The binder covers a patch of beta strands and adjoining loops on an immunoglobulin domain-containing protein from Marmota monax, a surface where hydrophobic and aromatic side chains lie among several lysines. It is a 94-residue minibinder that meets this patch with two helices. All structures here are computed, and so is every verdict on whether a change helps, hurts or preserves binding; nothing is measured.

Target sequence: MLLQASAEEVLEGESLFLRCHGWRNWKIKKVIYYKDDMALKYSYKNQVFSITNASLNDSGSYFCKGLLQKQPCVSEPLRITVIKGELVREKEIVHSRERREDI

Starting binder: SRRRKRRLAAIVDKLTLIALKRIKQEKKDAKREYKILRRRVMEAYAKAKSGEEKQIYRSLLRQIKNSKKMELKELKQLKRRVKRIHRILHRIIA

Computed backbone of the complex, before any changes:
């Protein structure tokens, strides 16, 4: 069972999308999303966990727990880093650009 | 044919029994699963160091309780539908 993220590095003010993903797309139910061992969100049908307007405080180690085929499962942790948009934007202008958010 | 009707009725009865047994097992599984979920959040609540963390865990416990109520209600409604379909199919076969 894996935690999938729209990106591992997210610009401040942008949205971060997280989803607990099961083996071979098996359904996961009764999911709790965690950041730094603190539970943040419960989702009965494993809906995408969205963090809109990400702040620097949203940086951390994320994982999920849920029921995969009625069996308790835990994902490996995934590090998410929120970066100041002005700093990242300036670097991207100097190098290049064409970047899109993954979902 | 009378023989065909008896065979269809037996099949409908067997399928209905299978569906009702699955719903009963789903109800039993759901109660066990919610017990595990509640225990996990209660353990985290006991370790929480701030009032803000405790408020988040209280909210999660409420969400889990409401999720349990909703799921058990859906299973009860599904059981009622299975029984209704069984009666309708018997009327059609008769």
């Amino acid at each position: 069972m894996l935690l999938q993220a729209s990106a591992e590095e997210v610009l401040e003010g942008e949205s971060l999308f997280l989803r607990c993903h099961g083996w071979r797309n098996w359904k996961i139910k009764k999911v709790i999303y965690y950041k730094d061992d603190m539970a943040l969100k419960y989702s009965y049908k494993n809906q995408v966990f969205s963090i809109t307007n990400a702040s620097l405080n949203d940086s951390g180690s994320y994982f999920c727990k849920g029921l995969l085929q009625k069996q308790p499962c835990v994902s490996e942790p995934l590090r998410i880093t929120v970066i100041k948009g002005e700093l990242v934007r300036e670097k991207e202008i100097v190098h290049s650009r064409e970047r899109r958010e993954d979902i | 044919s009378r023989r065909r009707k008896r065979r269809l009725a037996a099949i409908v009865d067997k399928l209905t029994l299978i569906a009702l047994k699955r719903i009963k097992q789903e109800k039993k599984d759901a109660k066990r699963e919610y017990k595990i979920l509640r225990r996990r959040v209660m353990e985290a609540y006991a370790k929480a160091k701030s009032g803000e963390e405790k408020q988040i865990y209280r909210s999660l416990l409420r969400q889990i309780k409401n999720s349990k109520k909703m799921e058990l209600k859906e299973l009860k409604q599904l059981k009622r539908r299975v029984k209704r379909i069984h009666r309708i199919l018997h009327r059609i076969i008769a």

Each variant makes one change to the reference, the best binder so far, which at first is the starting design.

Problem. Does Y57F, in the binder's second helix, undermine what the reference already does well against the target?

Solution. No, it is predicted to build on it. Tyr57 lies against the target's Ala39 and hydrogen-bonds to its backbone. Phe57, lacking the hydroxyl, gives up that bond and rests on the target's Met38 instead. The binder's Ile56 and Gln63 gain contacts while the first helix loses some, so the benefit may come from the resettled interface as a whole. Y57F is carried forward.

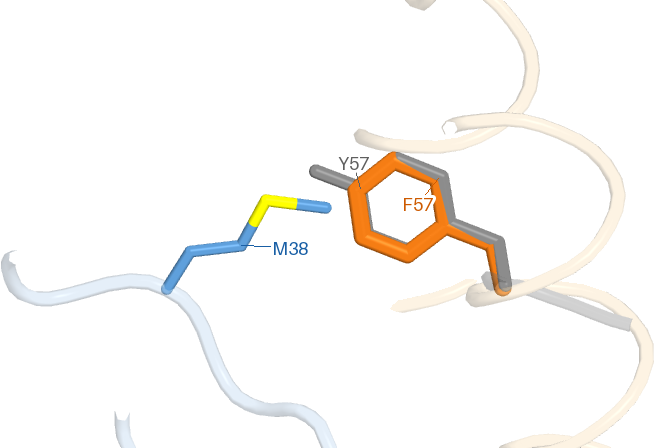
Y57F beside the target's Met38, with the old binder laid onto the new pose; in the close-ups, old side chains are gray, new ones orange and target residues blue. These views use one predicted model apiece and draw its polar contacts as dashes; the text follows the consensus of the predictions, so the two can differ.

Problem. Is the I56W variant, changed in the second helix, a poorer binder than the reference?

Solution. Yes, it is predicted to be far poorer. Ile56 nestles against the target's Met38 and Leu40, whereas with Trp56 no reliable binding arrangement emerges. The large indole ring may not fit where a compact branched side chain does.

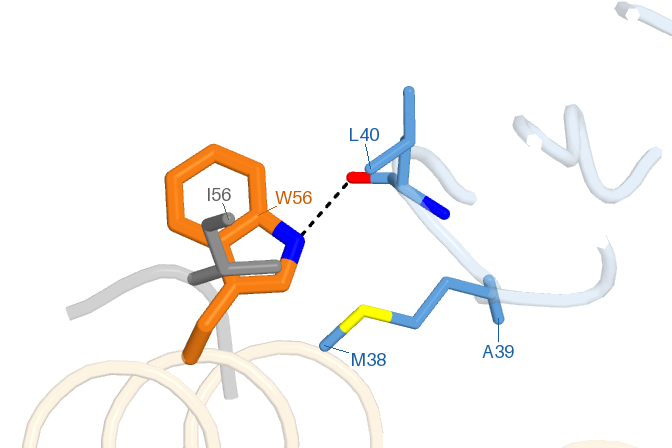
I56W with the target's Met38, Ala39 and Leu40.

Problem. If we make E26S in the first helix, do we lose affinity?

Solution. Yes, predicted affinity falls sharply. Glu26 forms a salt bridge with Lys70 in a target loop. Serine is short and uncharged, and the variant cannot be placed on the target with confidence, suggesting that this charge pair helps anchor the helix.

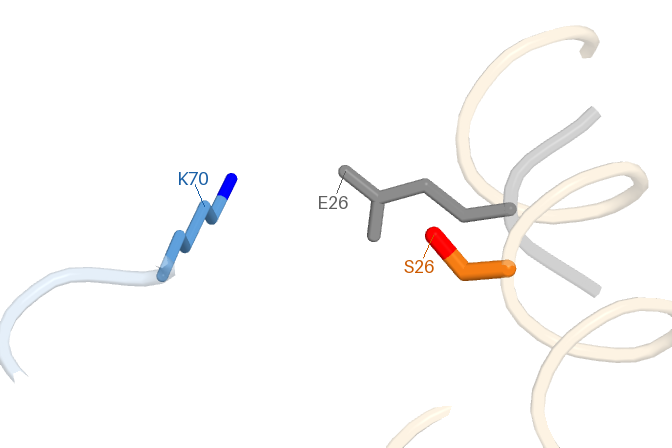
E26S with the target's Lys70.

Problem. Does the binder bind the target better with F57H?

Solution. Yes, much better in the prediction. Like Phe57, His57 touches the target's Met38, but its polar ring also hydrogen-bonds to the backbone of Ala39. The binder shifts: its Asp29, Glu33 and Tyr34 pick up the target's Lys70, Leu67 and Lys30, respectively, while its Ile56 loses contact and Gln63 loses a hydrogen bond. Histidine may suit this strand by combining packing and hydrogen bonding at a shorter reach than tyrosine. This variant becomes the reference.

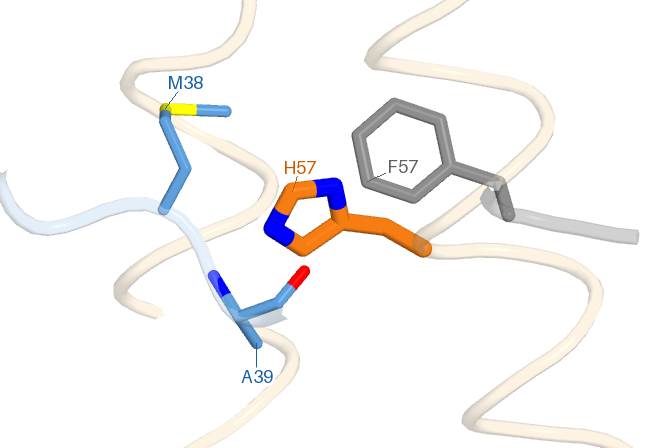
F57H with the target's Met38 and Ala39.

Problem. Does H57G strengthen binding to the target?

Solution. No, predicted binding gets weaker. Glycine has no side chain and keeps no lasting hold on the target. The binder's Tyr45 takes over both the Met38 contact and the bond to the Ala39 backbone, but apparently does not fully compensate. Glycine may also make the helix less stable. His57 stays.

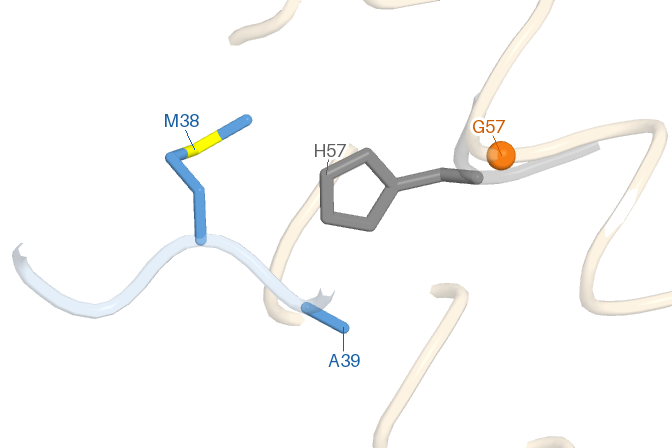
H57G with the target's Met38 and Ala39.

Problem. Say what I64L, in the second helix, does to the interaction with the target.

Solution. Nothing notable; the modelled interaction holds. Isoleucine and leucine both lean on the target's Tyr42, and either seems an adequate hydrophobic partner for its ring. The binder's Tyr34 loses touch with the target's Lys30 at no evident cost. With nothing gained, the reference keeps Ile64.

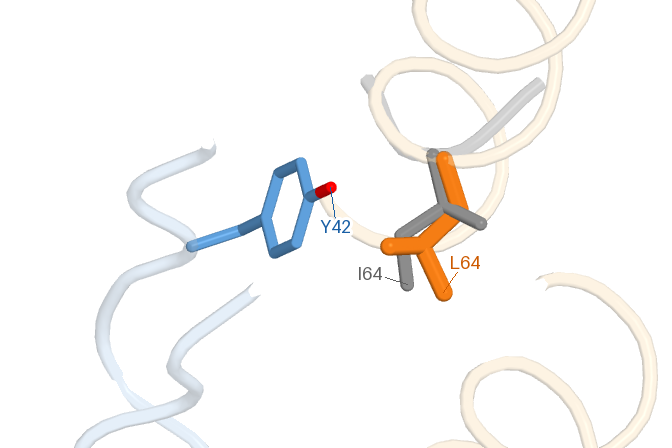
I64L with the target's Tyr42.

Problem. Does I64R undermine the reference's hold on the target?

Solution. Yes, it is predicted to undermine it severely. Ile64 sits against the target's Tyr42, but Arg64 leaves the binder without a convincing placement. Since leucine is tolerated, the trouble is probably arginine's length or its positive charge on a lysine-rich surface.

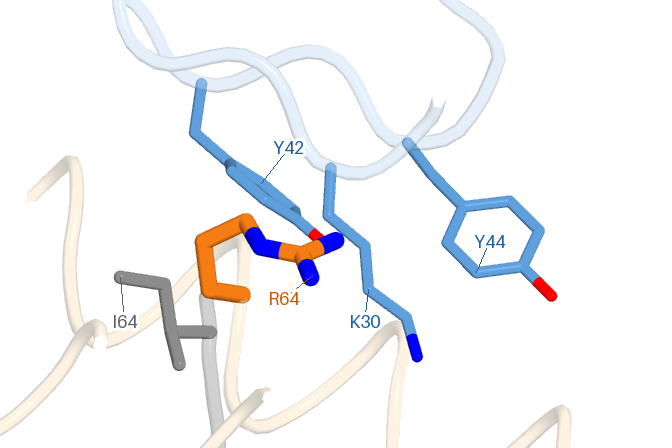
I64R, laid onto the earlier design's pose, with the target's Lys30, Tyr42 and Tyr44.

Problem. Is the H57Q variant a poorer binder than the reference?

Solution. No, it is computed to be equivalent. Gln57 reproduces both histidine contacts, touching the target's Met38 and hydrogen-bonding to the Ala39 backbone, and the binder's Arg40 also reaches the target's Ile32. A ring thus seems unnecessary at position 57, provided a medium-sized polar side chain does both jobs. The reference retains His57.

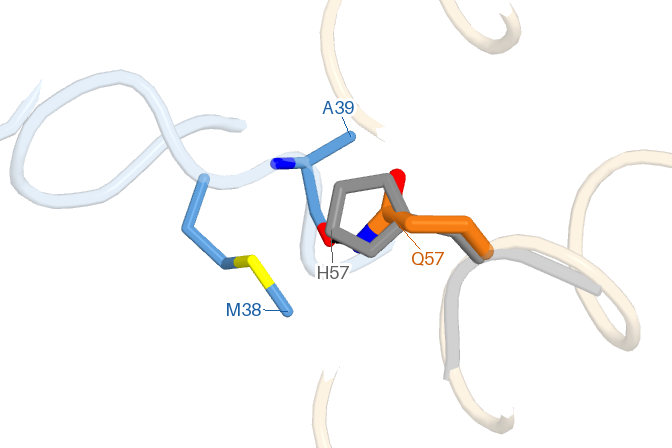
H57Q with the target's Met38 and Ala39.

Problem. If we make Y34F in the first helix, do we lose affinity?

Solution. No, affinity is expected to be kept. Both rings lie against the target's Lys30 and no other contact changes, so the hydroxyl appears to contribute little. Tyr34 remains.

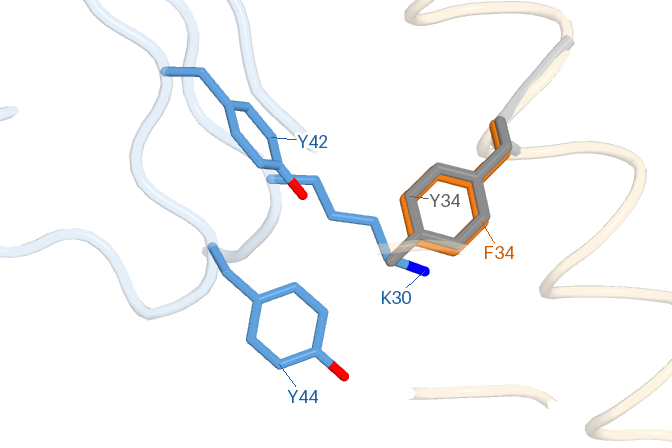
Y34F with the target's Lys30, Tyr42 and Tyr44.

Problem. Does the binder bind better with E33L in the first helix?

Solution. No, it is predicted to bind far worse. Glu33 pairs with the target's Lys30 while also touching Leu67, and the Leu33 variant yields no dependable complex. Leucine could in principle pack against Leu67, but it cannot form a salt bridge, which is probably the crucial loss.

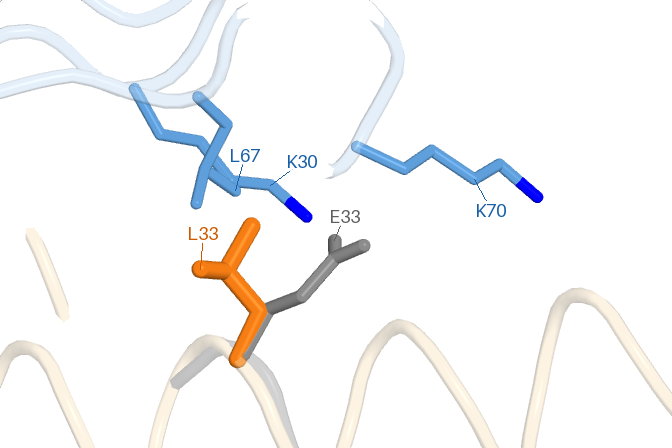
E33L, laid onto the earlier design's pose, with the target's Lys30, Leu67 and Lys70.

Problem. Does E71Y, in the second helix, strengthen binding?

Solution. No, computed binding gets much weaker. Glu71 makes another salt bridge to the target's Lys30 and rests on Tyr44 in a nearby loop. With Tyr71, the binder's position becomes uncertain. A bulky neutral ring seems a poor substitute for the carboxylate, suggesting that Lys30 is best met by an acid from each helix.

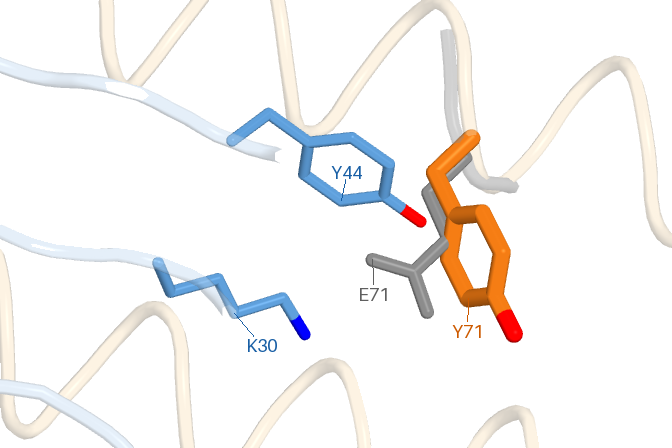
E71Y, laid onto the earlier design's pose, with the target's Lys30 and Tyr44.

Problem. Say what R40I, in the first helix, does to the interaction.

Solution. It loosens the predicted interaction greatly. Arg40 lies against the target's Lys65, bringing two positive charges close together. Ile40 removes that pairing, still touches Lys65 and adds a contact with the target's Ile32. This looks favorable, so the contacts do not explain the result. Arg40 stays in the reference.

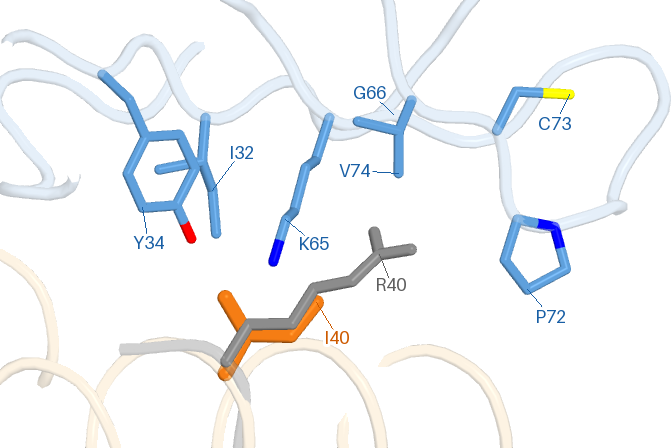
R40I with target residues including Ile32, Lys65, Gly66 and Pro72.

Problem. Does S67R, in the second helix, undermine what the reference does well?

Solution. Yes, and the predicted damage is large. Ser67 fits against the target's Tyr42 and hydrogen-bonds to it, whereas Arg67 gives no trustworthy bound structure. A long, positively charged side chain may crowd this close approach or be repelled by the target's lysines.

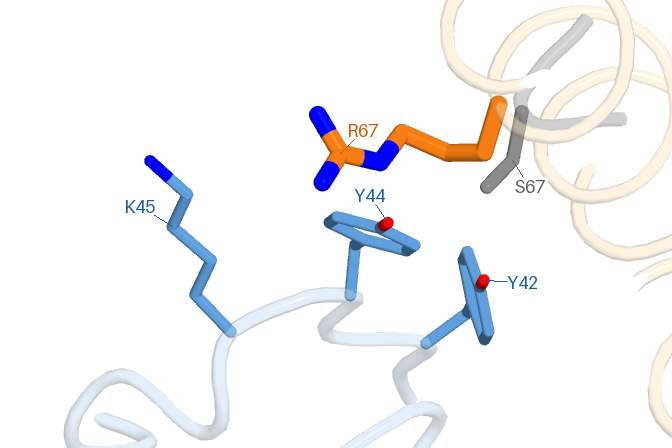
S67R, laid onto the earlier design's pose, with the target's Tyr42, Tyr44 and Lys45.

Problem. Is the A30G variant, changed in the first helix, a poorer binder than the reference?

Solution. No, the two are predicted to bind about equally. The binder's Ala30 only grazes the target's Lys30, as does Gly30, so the methyl group seems to matter little. Contacts from the binder's Tyr34 to the target's Lys30 and from its Glu71 to the target's Tyr44 lapse without a clear penalty. The reference keeps alanine.

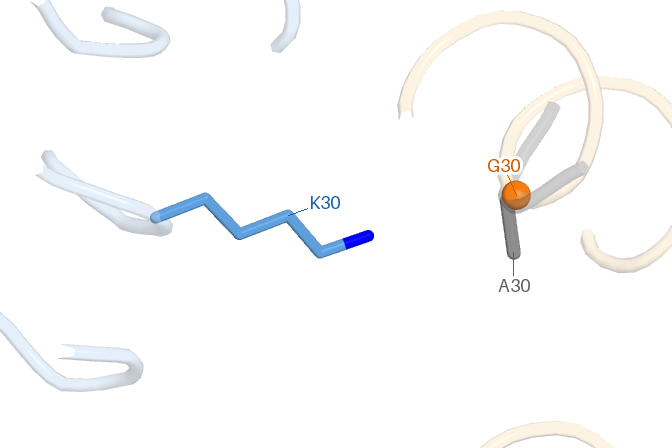
A30G with the target's Lys30.

Problem. If we make L37K in the first helix, do we lose affinity?

Solution. Yes, expected affinity drops steeply. Leu37 sits among the target's Lys30, Ile32 and Tyr42, and with Lys37 no credible docking is found. The change probably forces a charge into a largely hydrophobic contact, right beside a target lysine.

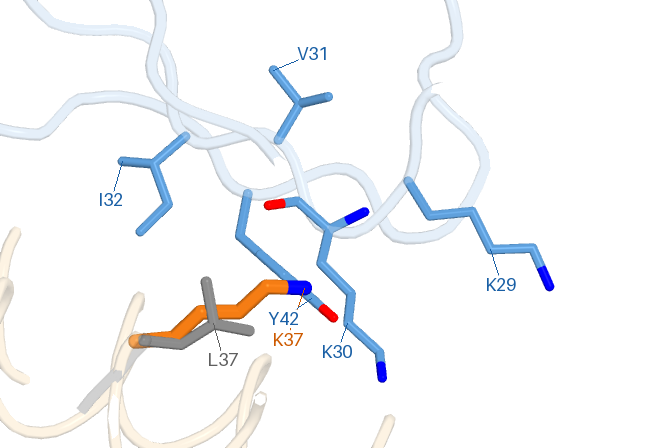
L37K, laid onto the earlier design's pose, with target residues including Lys30, Ile32 and Tyr42.

Problem. Does the binder bind the target better with R40W?

Solution. Yes, it is predicted to bind better. Arg40 touches the target's like-charged Lys65, while the neutral Trp40 spreads across Ile32, Lys65, Gly66 and Pro72. The binder's Ile36 now meets Pro72 too, and its Arg32 hydrogen-bonds to the backbone of the target's Lys70. Because isoleucine also removes the charge yet fares badly, the gain more likely comes from the broad, flat ring covering this patch. R40W is carried forward.

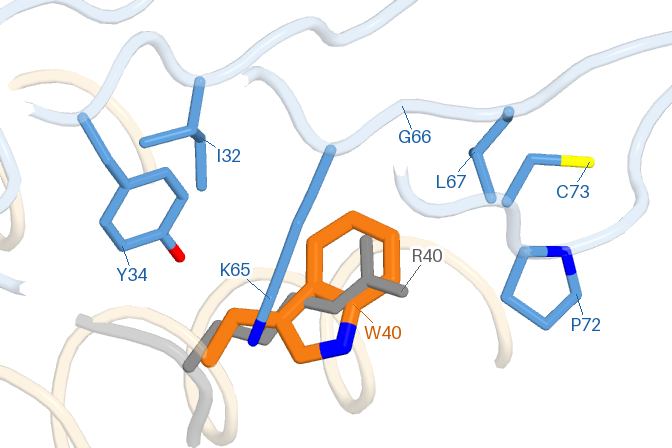
R40W with target residues including Ile32, Lys65, Gly66 and Pro72.

The best design overall differs from the start by Y57H, reached through phenylalanine, and R40W. It is predicted to bind far better than the starting binder, with a confidently modelled interface.

Final binder: SRRRKRRLAAIVDKLTLIALKRIKQEKKDAKREYKILRRWVMEAYAKAKSGEEKQIHRSLLRQIKNSKKMELKELKQLKRRVKRIHRILHRIIA

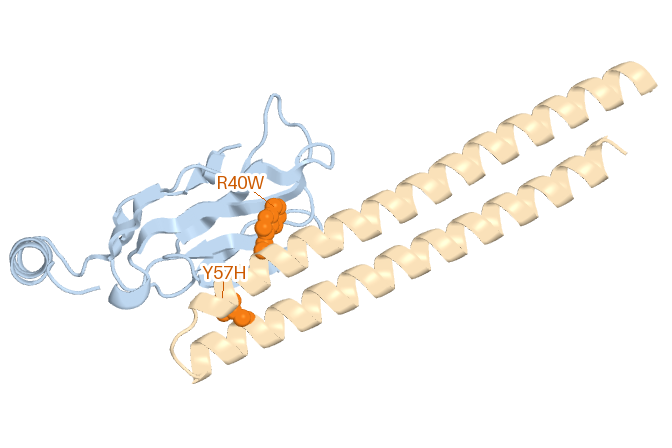
The whole final complex, with the target pale blue, the binder pale orange and the side chains that differ from the start as orange spheres.

Against this target, the predictions favor acids facing the loop lysines: binder Glu26, accompanied by Asp29, for Lys70, and binder Glu33 and Glu71 for Lys30. Around the target's Tyr42, they favor hydrophobic side chains, with leucine at binder position 37, isoleucine or leucine at 64 and the unvaried Leu60 alongside, plus a small hydrogen-bonding serine at 67. Binder position 57 does best with histidine or glutamine, which touch Met38 and bond to the Ala39 backbone. Position 40 does best with tryptophan, which covers the target's surface from Ile32 to Pro72. There is some latitude at binder position 34, where phenylalanine serves, and at 30, where glycine does.

The predictions argue against replacing the binder's Glu26, Glu33 or Glu71 with neutral residues, and against positive charges at 37, 64 or 67. They also disfavor tryptophan at 56, glycine at 57 and isoleucine at 40, the last showing that removing a like-charge pairing is not enough in itself.